Target, cytochrome-c oxidase from Pseudomonadota (possibly a single domain): MTVSFLLKPNTVTSMSRNNTESPHLIKFLVVSTVSFFFGAIHGMLQVVPSIRTWLDSIGSPYGGPGHMIDPLAHAHINLIGGLVTLAMGTMYYLLPIISGKEIYSMRLINHSFWWTTIGVFYFYITQVVFGILEGNLLLQNDLQAMAQVHHYYGPIVASSGMIMATGFCIYLANVLLTLKTKP

Starting binder, a 126-residue nanobody: QVQLQESGGGLVQAGGSLRLSCAASERDDDINGVGWFRQGPGKEREFAAAIGQLLGRTYYADSVKGRFTISRDNDKNTVYLQMNSLKPDDTAVYYCAANGISPGDRRGEPEVYDYWGQGTQVTVSS

Backbone model:
């Protein structure tokens, strides 16, 4: 009896229309949309003349604490929060359709989402907060206080990057394990 | 851990219908689909049907194709097995089973499933 299932695949019935919702994937679309919205607001604000002048005065876009806000914070909220989350959700939807294989683990879908989302928002907040804080100290010419704050910036921003990278690695593992699964 | 509870079994005449239910705990992140197995008198446990978690793909053993329909209600976290045109040979204890990862082409093998219900008796009289 078990051998007959291994020798011939069962006929695959189309997915039930009443059960076509993928609630595990909606959150990817929501975070992508929200991230693009914040990215658009950030992009508009950073070219307002008074804000642009302030950013220029603190080293944006080439260095100093201004660089943390424009381009680093702005780019990451759009590229990781917006595009990468969209790509992950889209891949999780399309991969079983294209490959004929069920996704390896539903739990890893959720982990890849939360690690990436928490990581990018943590990164974004870190860049903006430290950019403003160190930028104000720079304008006050308090270079010693600025250096002391900057001592904490490195480990904190690196931790946010490691959280994002964990999300990417979980996503990659789930996709590769799905591709190794036999239909 | 995931808890599975079957219901809907009973006695039915040949040609009749029954609908079995498998209710899972509210932790559907721990489940990558549900399979139904059955064990008749003096027989080994055999695969009947399965449904995938993400896109709801359905799979059937040859012996039940066209007669049984598996479906899912995400709001109730419940999987149904609609059994039509029942035969005396369908008499068995029906078990629902689940696993945290995709069983792939091994979906017909009971040993790859981590979570099992207690079973519900289906008896089809001639």
């Amino acid at each position: 009896m078990t051998v007959s299932f291994l020798l011939k695949p069962n006929t695959v019935t189309s997915m039930s229309r009443n059960n076509t919702e993928s609630p595990h994937l909606i959150k990817f679309l929501v975070v992508s949309t929200v991230s693009f919205f914040f990215g658009a607001i950030h992009g508009m604000l950073q070219v307002v003349p008074s804000i642009r002048t302030w950013l220029d005065s603190i080293g944006s876009p080439y260095g100093g604490p201004g660089h943390m806000i424009d381009p680093l914070a702005h780019a990451h909220i759009n590229l990781i929060g917006g595009l990468v989350t969209l790509a992950m959700g889209t891949m999780y939807y399309l991969l079983p359709i294209i490959s004929g294989k069920e996704i390896y683990s539903m739990r890893l879908i959720n982990h890849s989402f939360w690690w990436t989302t928490i990581g990018v928002f943590y990164f974004y907040i870190t860049q903006v907060v430290f950019g403003i804080l160190e930028g104000n100290l720079l304008l006050q010419n308090d270079l010693q206080a600025m250096a002391q704050v900057h001592h904490y910036y490195g480990p904190i921003v690196a931790s946010s990057g490691m959280i994002m990278a964990t999300g990417f690695c979980i996503y990659l593992a789930n996709v590769l394990l799905t591709l190794k699964t036999k239909p | 851990q995931v808890q599975l509870q079957e219901s809907g079994g009973g006695l039915v005449q040949a040609g009749g219908s029954l609908r079995l239910s498998c209710a899972a705990s509210e932790r559907d992140d721990d489940i990558n689909g549900v399979g139904w197995f059955r064990q008749g008198p003096g027989k080994e446990r055999e695969f009947a049907a399965a449904i995938g978690q993400l896109l709801g793909r359905t799979y059937y053993a040859d012996s039940v194709k066209g007669r049984f329909t598996i479906s899912r209600d995400n709001d109730k976290n419940t999987v149904y097995l609609q059994m039509n045109s029942l035969k005396p040979d369908d008499t068995a204890v029906y078990y629902c089973a689940a696993n945290g990862i995709s069983p792939g082409d091994r979906r017909g093998e009971p040993e790859v499933y981590d979570y099992w219900g207690q079973g519900t008796q289906v008896t089809v009289s001639s």

Residues are numbered sequentially along each chain, not by an antibody convention. The site combines helical parts of the target, including Leu25, Tyr93, Pro96, Ile97, Met106 and Ile109, with a loop running from Gly100 to Ser105 and the chain end around Lys182. The structures and the effects of mutation all come from calculation, with no experiment behind them.

At the outset, the binder's CDR1 makes polar contacts, including hydrogen bonds from Asn32 to the backbone of target Ile103 and Tyr104. CDR2 lays Leu54 and Leu55 against the nonpolar helical residues, and its Tyr59 hydrogen-bonds to target Glu102. In CDR3, Ser102 and Asp105 pair backbone to backbone with target Tyr104 and Lys182, respectively. Mutations are always in the binder, and each variant is compared with the template, the best design up to that point.

The first variant combines Leu54 to Phe with Ile101 to Arg, and computed binding goes down sharply. In the template, Leu54 nestles among target Leu25, Ile103, Met106 and Ile109, while Ile101 rests on target Tyr104. The variant has no reliable docked arrangement, so its contacts cannot be read. A rigid ring may fit poorly in the first location, or a charge may be unwelcome in the second.

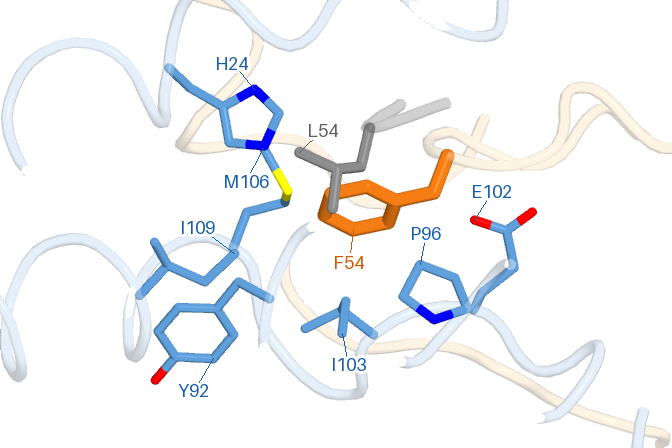
Leu54 to Phe, with the old side chain in gray, the new one in orange, and target residues including Ile103, Met106 and Ile109 in blue. In every panel, a dashed line is a polar contact in that particular model; the text counts only contacts that most of the models share.

Ile101 to Gly, made alone, is strongly disfavored by the calculation. Again the binder finds no well-defined placement. Glycine removes the side chain that covered target Tyr104 and makes CDR3 more flexible, and either effect could account for the loss.

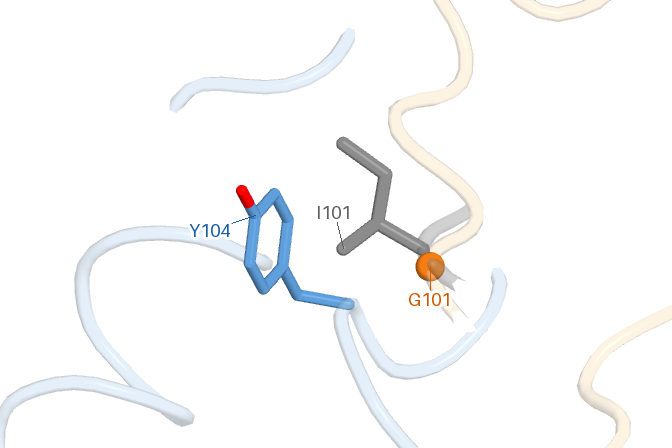
Ile101 to Gly beside target Tyr104.

Pairing Asn99 to Tyr with Ile101 to Phe is expected to enhance affinity. Asn99 had no lasting contact, whereas the longer Tyr99 lies against target Glu102 and hydrogen-bonds to it. Phe101 keeps the contact with target Tyr104 and extends it to Ser105. The partners of target Glu102 also change: binder Tyr59 gives up its hydrogen bond, binder Ser102 packs against the glutamate, and binder Arg107 forms a salt bridge with it. The gain belongs to the pair of mutations, and this variant becomes the template.

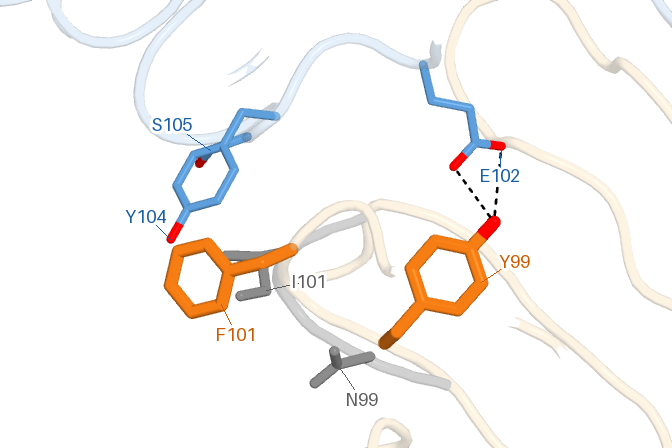
Asn99 to Tyr and Ile101 to Phe, with target Glu102, Tyr104 and Ser105.

A variant carrying Ile51 to Asp and Gly104 to Tyr is expected to be a much weaker binder. Both original residues only graze the target, Ile51 at Asn19 and Gly104 at Thr181 to Pro183, yet the variant cannot be placed with confidence. Position 51 usually faces into a nanobody's fold, where a carboxylate would be costly, and a tyrosine may be too large for the turn that glycine occupied. Either explanation is plausible.

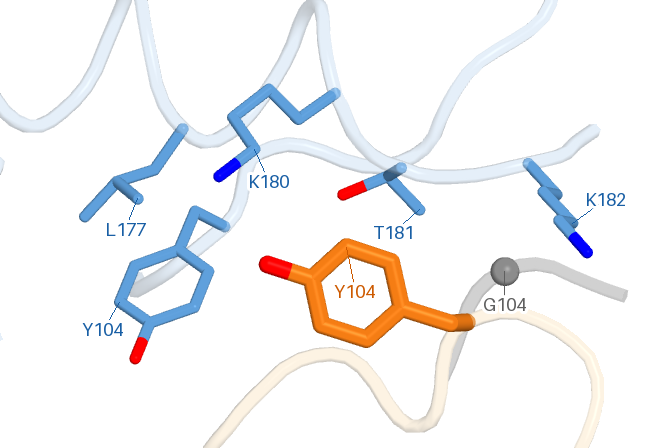
Gly104 to Tyr near target Tyr104, Leu177 and Lys180 to Lys182.

With Tyr99 to Val and Gly104 to Asp, computed binding goes down. Asp104 makes new contacts, resting on target Thr181 and Lys182 and hydrogen-bonding to the backbone of the latter. The short Val99, however, does not engage target Glu102. Binder Ser102 and Arg107 lose their hold on that glutamate too, and Tyr59 returns to it. Contacts gained in one place evidently need not repay those lost in another.

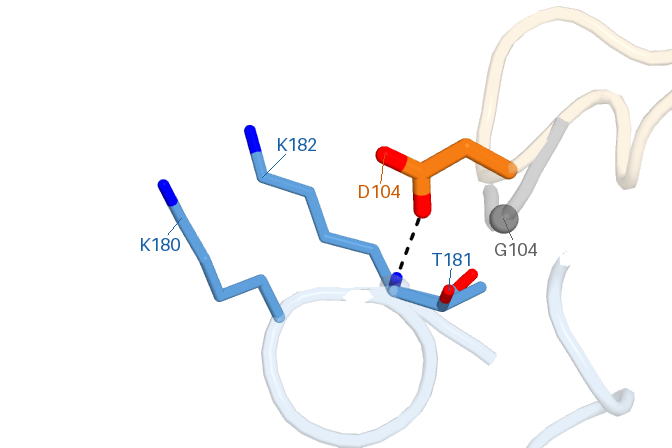
Gly104 to Asp with target Lys180, Thr181 and Lys182.

The single mutation Tyr99 to Lys is predicted to be harmful. A positive charge might seem a natural partner for target Glu102, but Lys99 makes no persistent contact with the target. The salt bridge from binder Arg107 disappears, and Tyr59 again takes up the glutamate. This variant isolates the value of Tyr99, which probably comes from a firm ring that both packs on the glutamate and presents a hydroxyl to it.

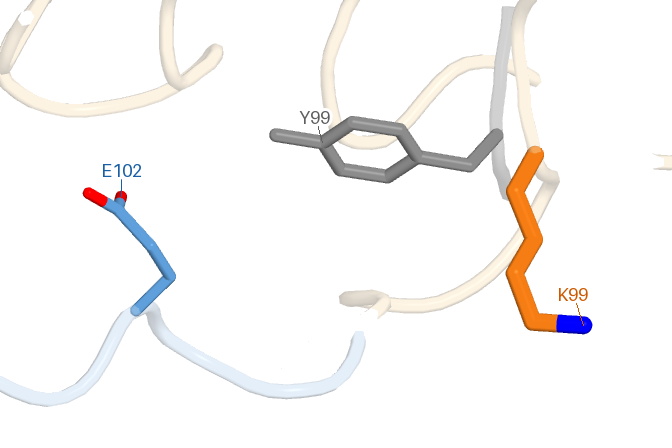
Tyr99 to Lys and target Glu102.

Changing Leu54 to Tyr and Leu55 to Met is expected to reduce affinity. Tyr54 keeps the leucine's nonpolar partners, adds target His24 and Pro96, and hydrogen-bonds to the backbone of Tyr92, although a backbone hydrogen bond to target Ser22 is gone. Met55 holds on to target Pro96 and Ile97 but loses Tyr93. Farther away, binder Tyr99 and Ser102 stop packing on target Glu102. One reading is that the altered CDR2 disturbs the fit of CDR3.

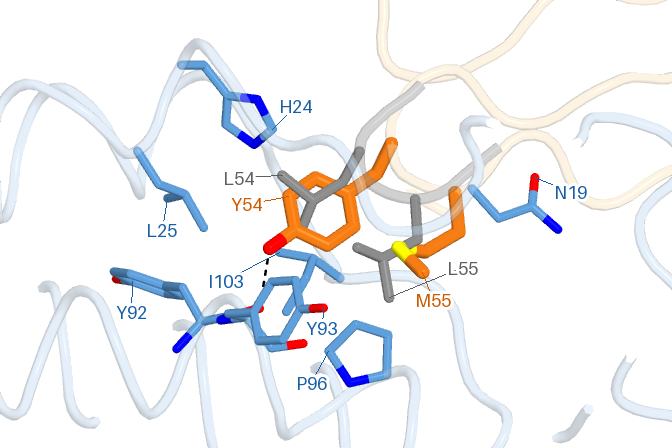
Leu54 to Tyr and Leu55 to Met among target residues including His24, Leu25, Tyr92, Tyr93 and Pro96.

Gly100 to Leu is favored by the calculation. Like the glycine, Leu100 only brushes target Tyr104 and Ser105, and now Met106 as well. Elsewhere, binder Asp30 gains packing against target Arg107, while binder Gln53 loses it against target Met106. These small changes do not explain the gain, which may instead come from a less flexible CDR3. Leu100 is carried forward in the template.

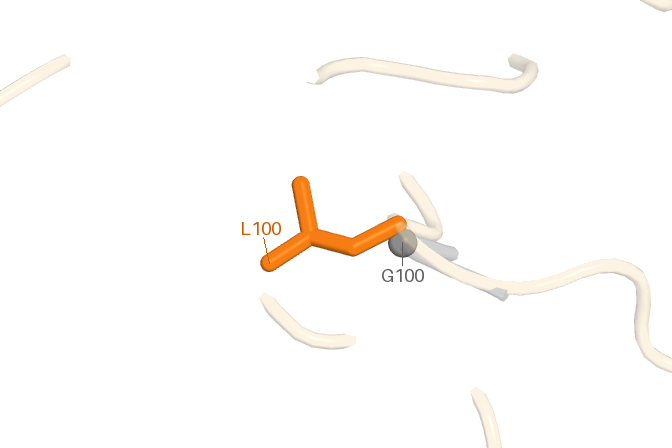
Gly100 to Leu, with no target residue near enough to be drawn.

Asp30 to Phe together with Ser102 to Arg is predicted to be very harmful. No dependable model of the complex emerges. Asp30 had offered a negative charge beside target Arg107, which phenylalanine cannot do. Ser102 had fitted against target Glu102 and Tyr104 while pairing with the backbone of Tyr104, and so close an approach may leave no room for arginine. The two effects cannot be separated.

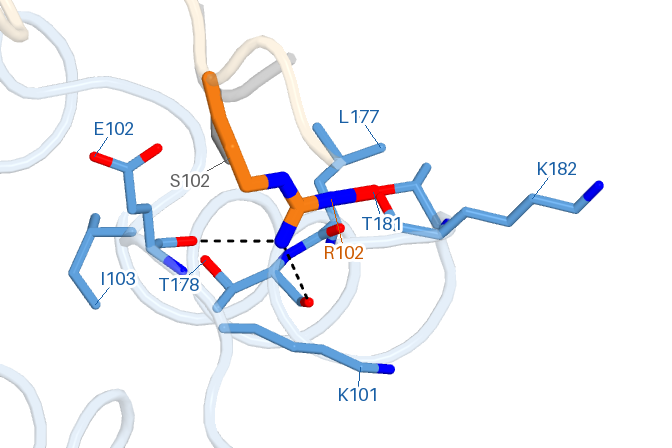
Ser102 to Arg near target Lys101 to Ile103, Leu177, Thr178, Thr181 and Lys182.

The variant with Ile51 to Val and Tyr99 to Gln is expected to be a weaker binder. Neither residue at position 51 makes a steady contact. Glutamine can donate hydrogen bonds, but Gln99 fails to engage target Glu102, and the salt bridge from binder Arg107 is lost. Binder Tyr59 and Arg57 take up the glutamate instead, with Arg57 releasing the backbone of target Gly100. The resemblance to the Lys99 variant points to the missing tyrosine as the likely cause.

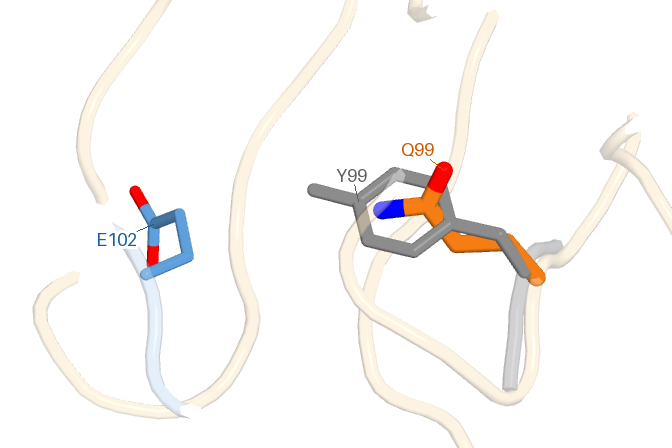
Tyr99 to Gln and target Glu102.

Arg57 to Gly with Asp105 to Asn is predicted to be harmless, though no improvement, so the template stands. Gly57 gives up the arginine's hydrogen bonds to the backbone of target Pro96 and Gly100. Asn105 no longer packs on target Lys182 but preserves the backbone pairing, which does not require a particular side chain. The lost contacts apparently contribute little, perhaps because water can replace them.

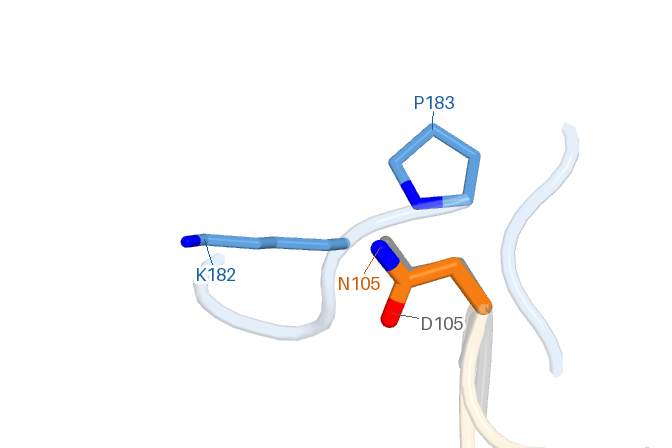
Asp105 to Asn with target Lys182 and Pro183.

Computed binding also holds level with Leu100 to Lys and Arg107 to Lys. Binder Lys107 keeps the salt bridge to target Glu102, so either positive side chain seems to serve. Lys100, like the leucine, has only glancing contact with target Tyr104 and Ser105. This fits the idea that position 100 benefits from not being glycine more than from being hydrophobic. The mutations are not kept.

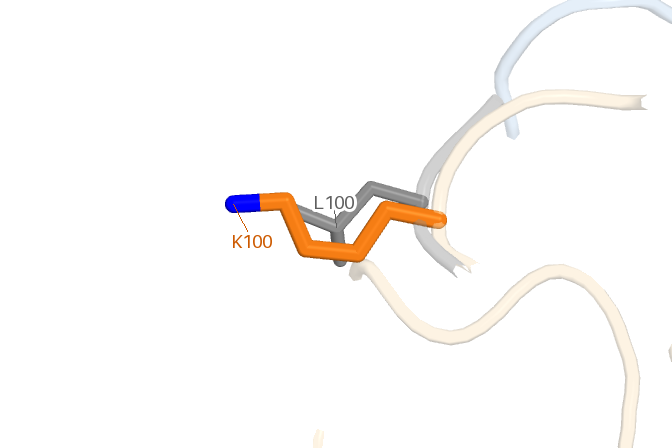
Leu100 to Lys, with no target residue within drawing range.

Ile51 to Leu with Tyr59 to Arg is expected to leave affinity about the same, and the template is unchanged. Leu51 just reaches target Asn19. Tyr59 had only a marginal contact with target Glu102, and Arg59 forms no steady one despite its complementary charge. Binder Arg57 loses its hydrogen bond to target Gly100, again with no evident cost.

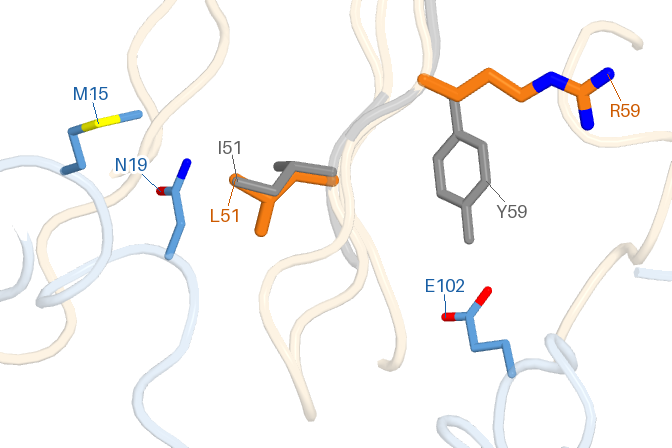
Ile51 to Leu and Tyr59 to Arg, with target Met15, Asn19 and Glu102.

The combination of Tyr99 to Glu and Pro103 to Gly is disfavored by the calculation. Glu99 makes no stable contact and would be expected to repel target Glu102. Gly103 loses the proline's light touch on the same residue and may loosen the loop. Once more the salt bridge from binder Arg107 gives way to a hydrogen bond from Tyr59. New contacts from binder Asn32 and Gln53 to target Met106 do not make up the difference.

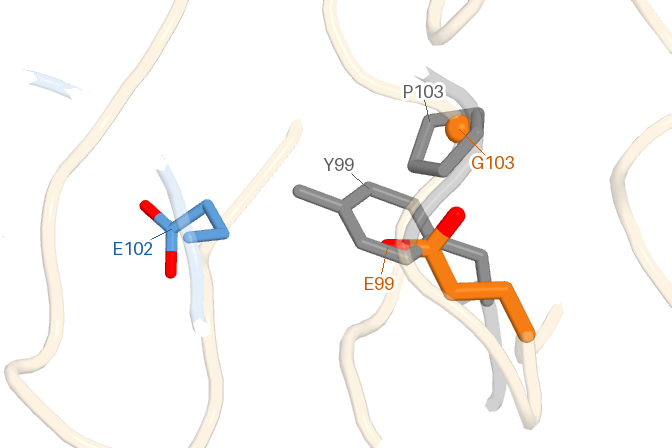
Tyr99 to Glu and Pro103 to Gly, with target Glu102.

Leu55 to Phe with Phe101 to Leu is neutral in the calculation and is not adopted. Phe55 packs on target Tyr93 and Pro96 but not Ile97, and the neighboring Leu54 loses target Ile109. Leu101 still covers target Tyr104, though it no longer reaches Ser105. Unless opposite effects cancel, both positions accept some variety among nonpolar side chains.

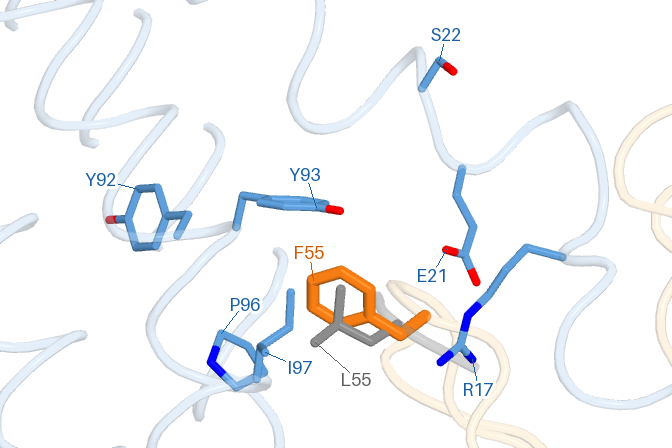
Leu55 to Phe near target residues including Tyr92, Tyr93, Pro96 and Ile97.

With Gly33 to Ala and Phe101 to Met, computed binding goes up. Gly33 had no regular contact, and Ala33 lightly touches target Glu102. Met101 packs on target Tyr104 while giving up Ser105. The clearest additions are indirect: binder Asn32 now packs on target Glu102, and binder Ser102 hydrogen-bonds to it. The added methyl group, the more pliable methionine, or both may let the binder settle more closely around the glutamate. This variant becomes the template.

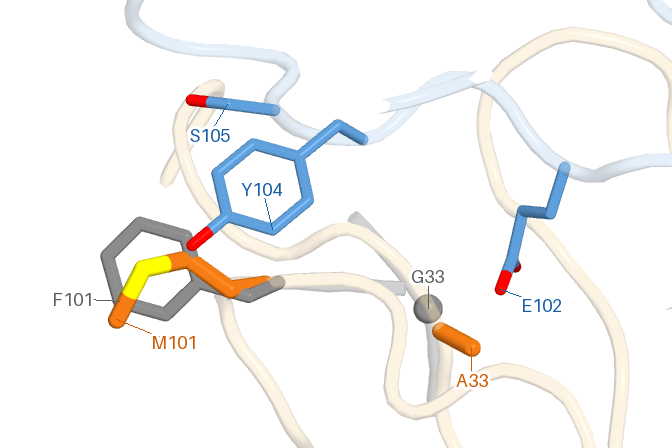
Gly33 to Ala and Phe101 to Met, with target Glu102, Tyr104 and Ser105.

Enlarging two residues, Ala33 to Val and Tyr99 to Trp, is expected to reduce affinity. Val33 does pack on target Glu102, but Trp99 has no consistent contact, and the binder shifts on the target. Binder Asn32 loses its packing on the glutamate and Ser102 its hydrogen bond, while Tyr59 bonds to it again. In CDR2, Leu54 replaces Gln53 against target His24, and Arg57 leans on target Pro96. The shift suggests crowding near the glutamate, where an aromatic ring at position 99 is not sufficient in itself.

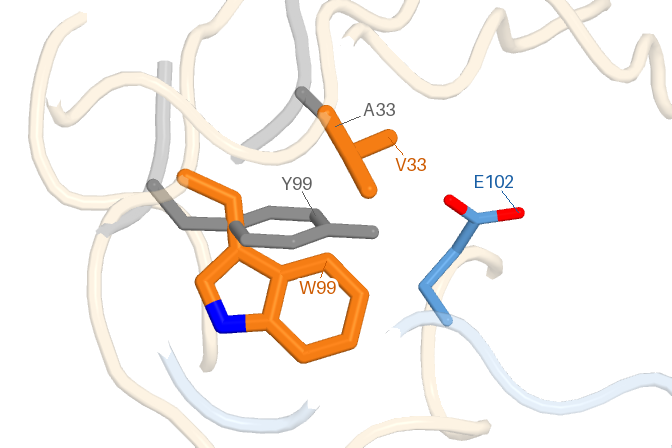
Ala33 to Val and Tyr99 to Trp, with target Glu102.

Leu55 to Tyr with Gly104 to Asp is strongly disfavored by the calculation. Tyr55 packs on target Tyr93 and Ile97 but loses Pro96. Asp104 again contacts target Thr181 and Lys182 and bonds to the lysine's backbone, but this time binder Asp105 loses its own backbone pairing with Lys182. The cost may lie in that exchange, in bringing a hydroxyl to a nonpolar patch, or in both.

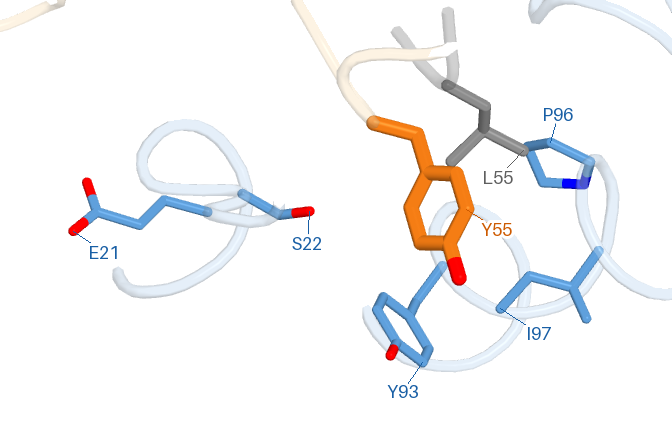
Leu55 to Tyr near target Glu21, Ser22, Tyr93, Pro96 and Ile97.

The best design overall is the template that carries Gly33 to Ala, Asn99 to Tyr, Gly100 to Leu and Ile101 to Met. It is expected to be a much stronger binder than the starting nanobody, and its interface is modelled with confidence.

Its sequence is: QVQLQESGGGLVQAGGSLRLSCAASERDDDINAVGWFRQGPGKEREFAAAIGQLLGRTYYADSVKGRFTISRDNDKNTVYLQMNSLKPDDTAVYYCAAYLMSPGDRRGEPEVYDYWGQGTQVTVSS

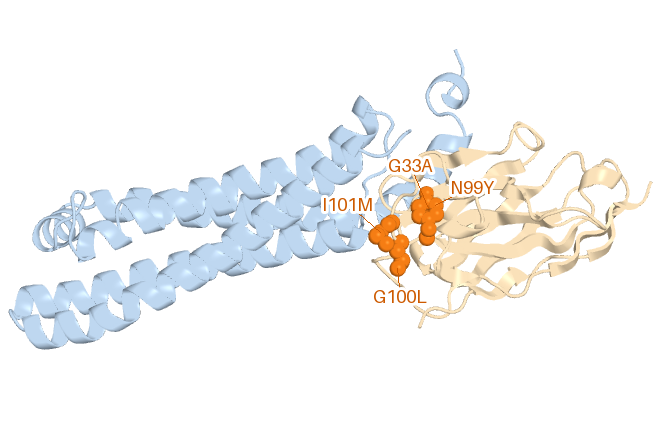
The final complex, with the target in pale blue, the binder in pale orange, and side chains that differ from the start as orange spheres.

For this target, the predictions favor a binder that closely surrounds target Glu102. That means tyrosine at binder position 99, a positive side chain at 107, and small residues nearby, as in Ala33 and Ser102. Every variant that replaces Tyr99 has lower computed binding. Position 101 should offer a sizeable nonpolar side chain to target Tyr104, and position 100 does better with leucine than with glycine. Leucines at 54 and 55 suit the nonpolar helical patch, while binder Asn32, Ser102 and Asp105 hold the target's backbone. Positions 57 and 59 appear tolerant.

The clearest things to avoid are glycine at 101 and lysine at 99. On the weaker evidence of paired mutations, the predictions also argue against an aromatic ring at 30 or 54, tyrosine at 55, a charge at 51 or 101, a large residue at 102, and replacing the binder's Gly104.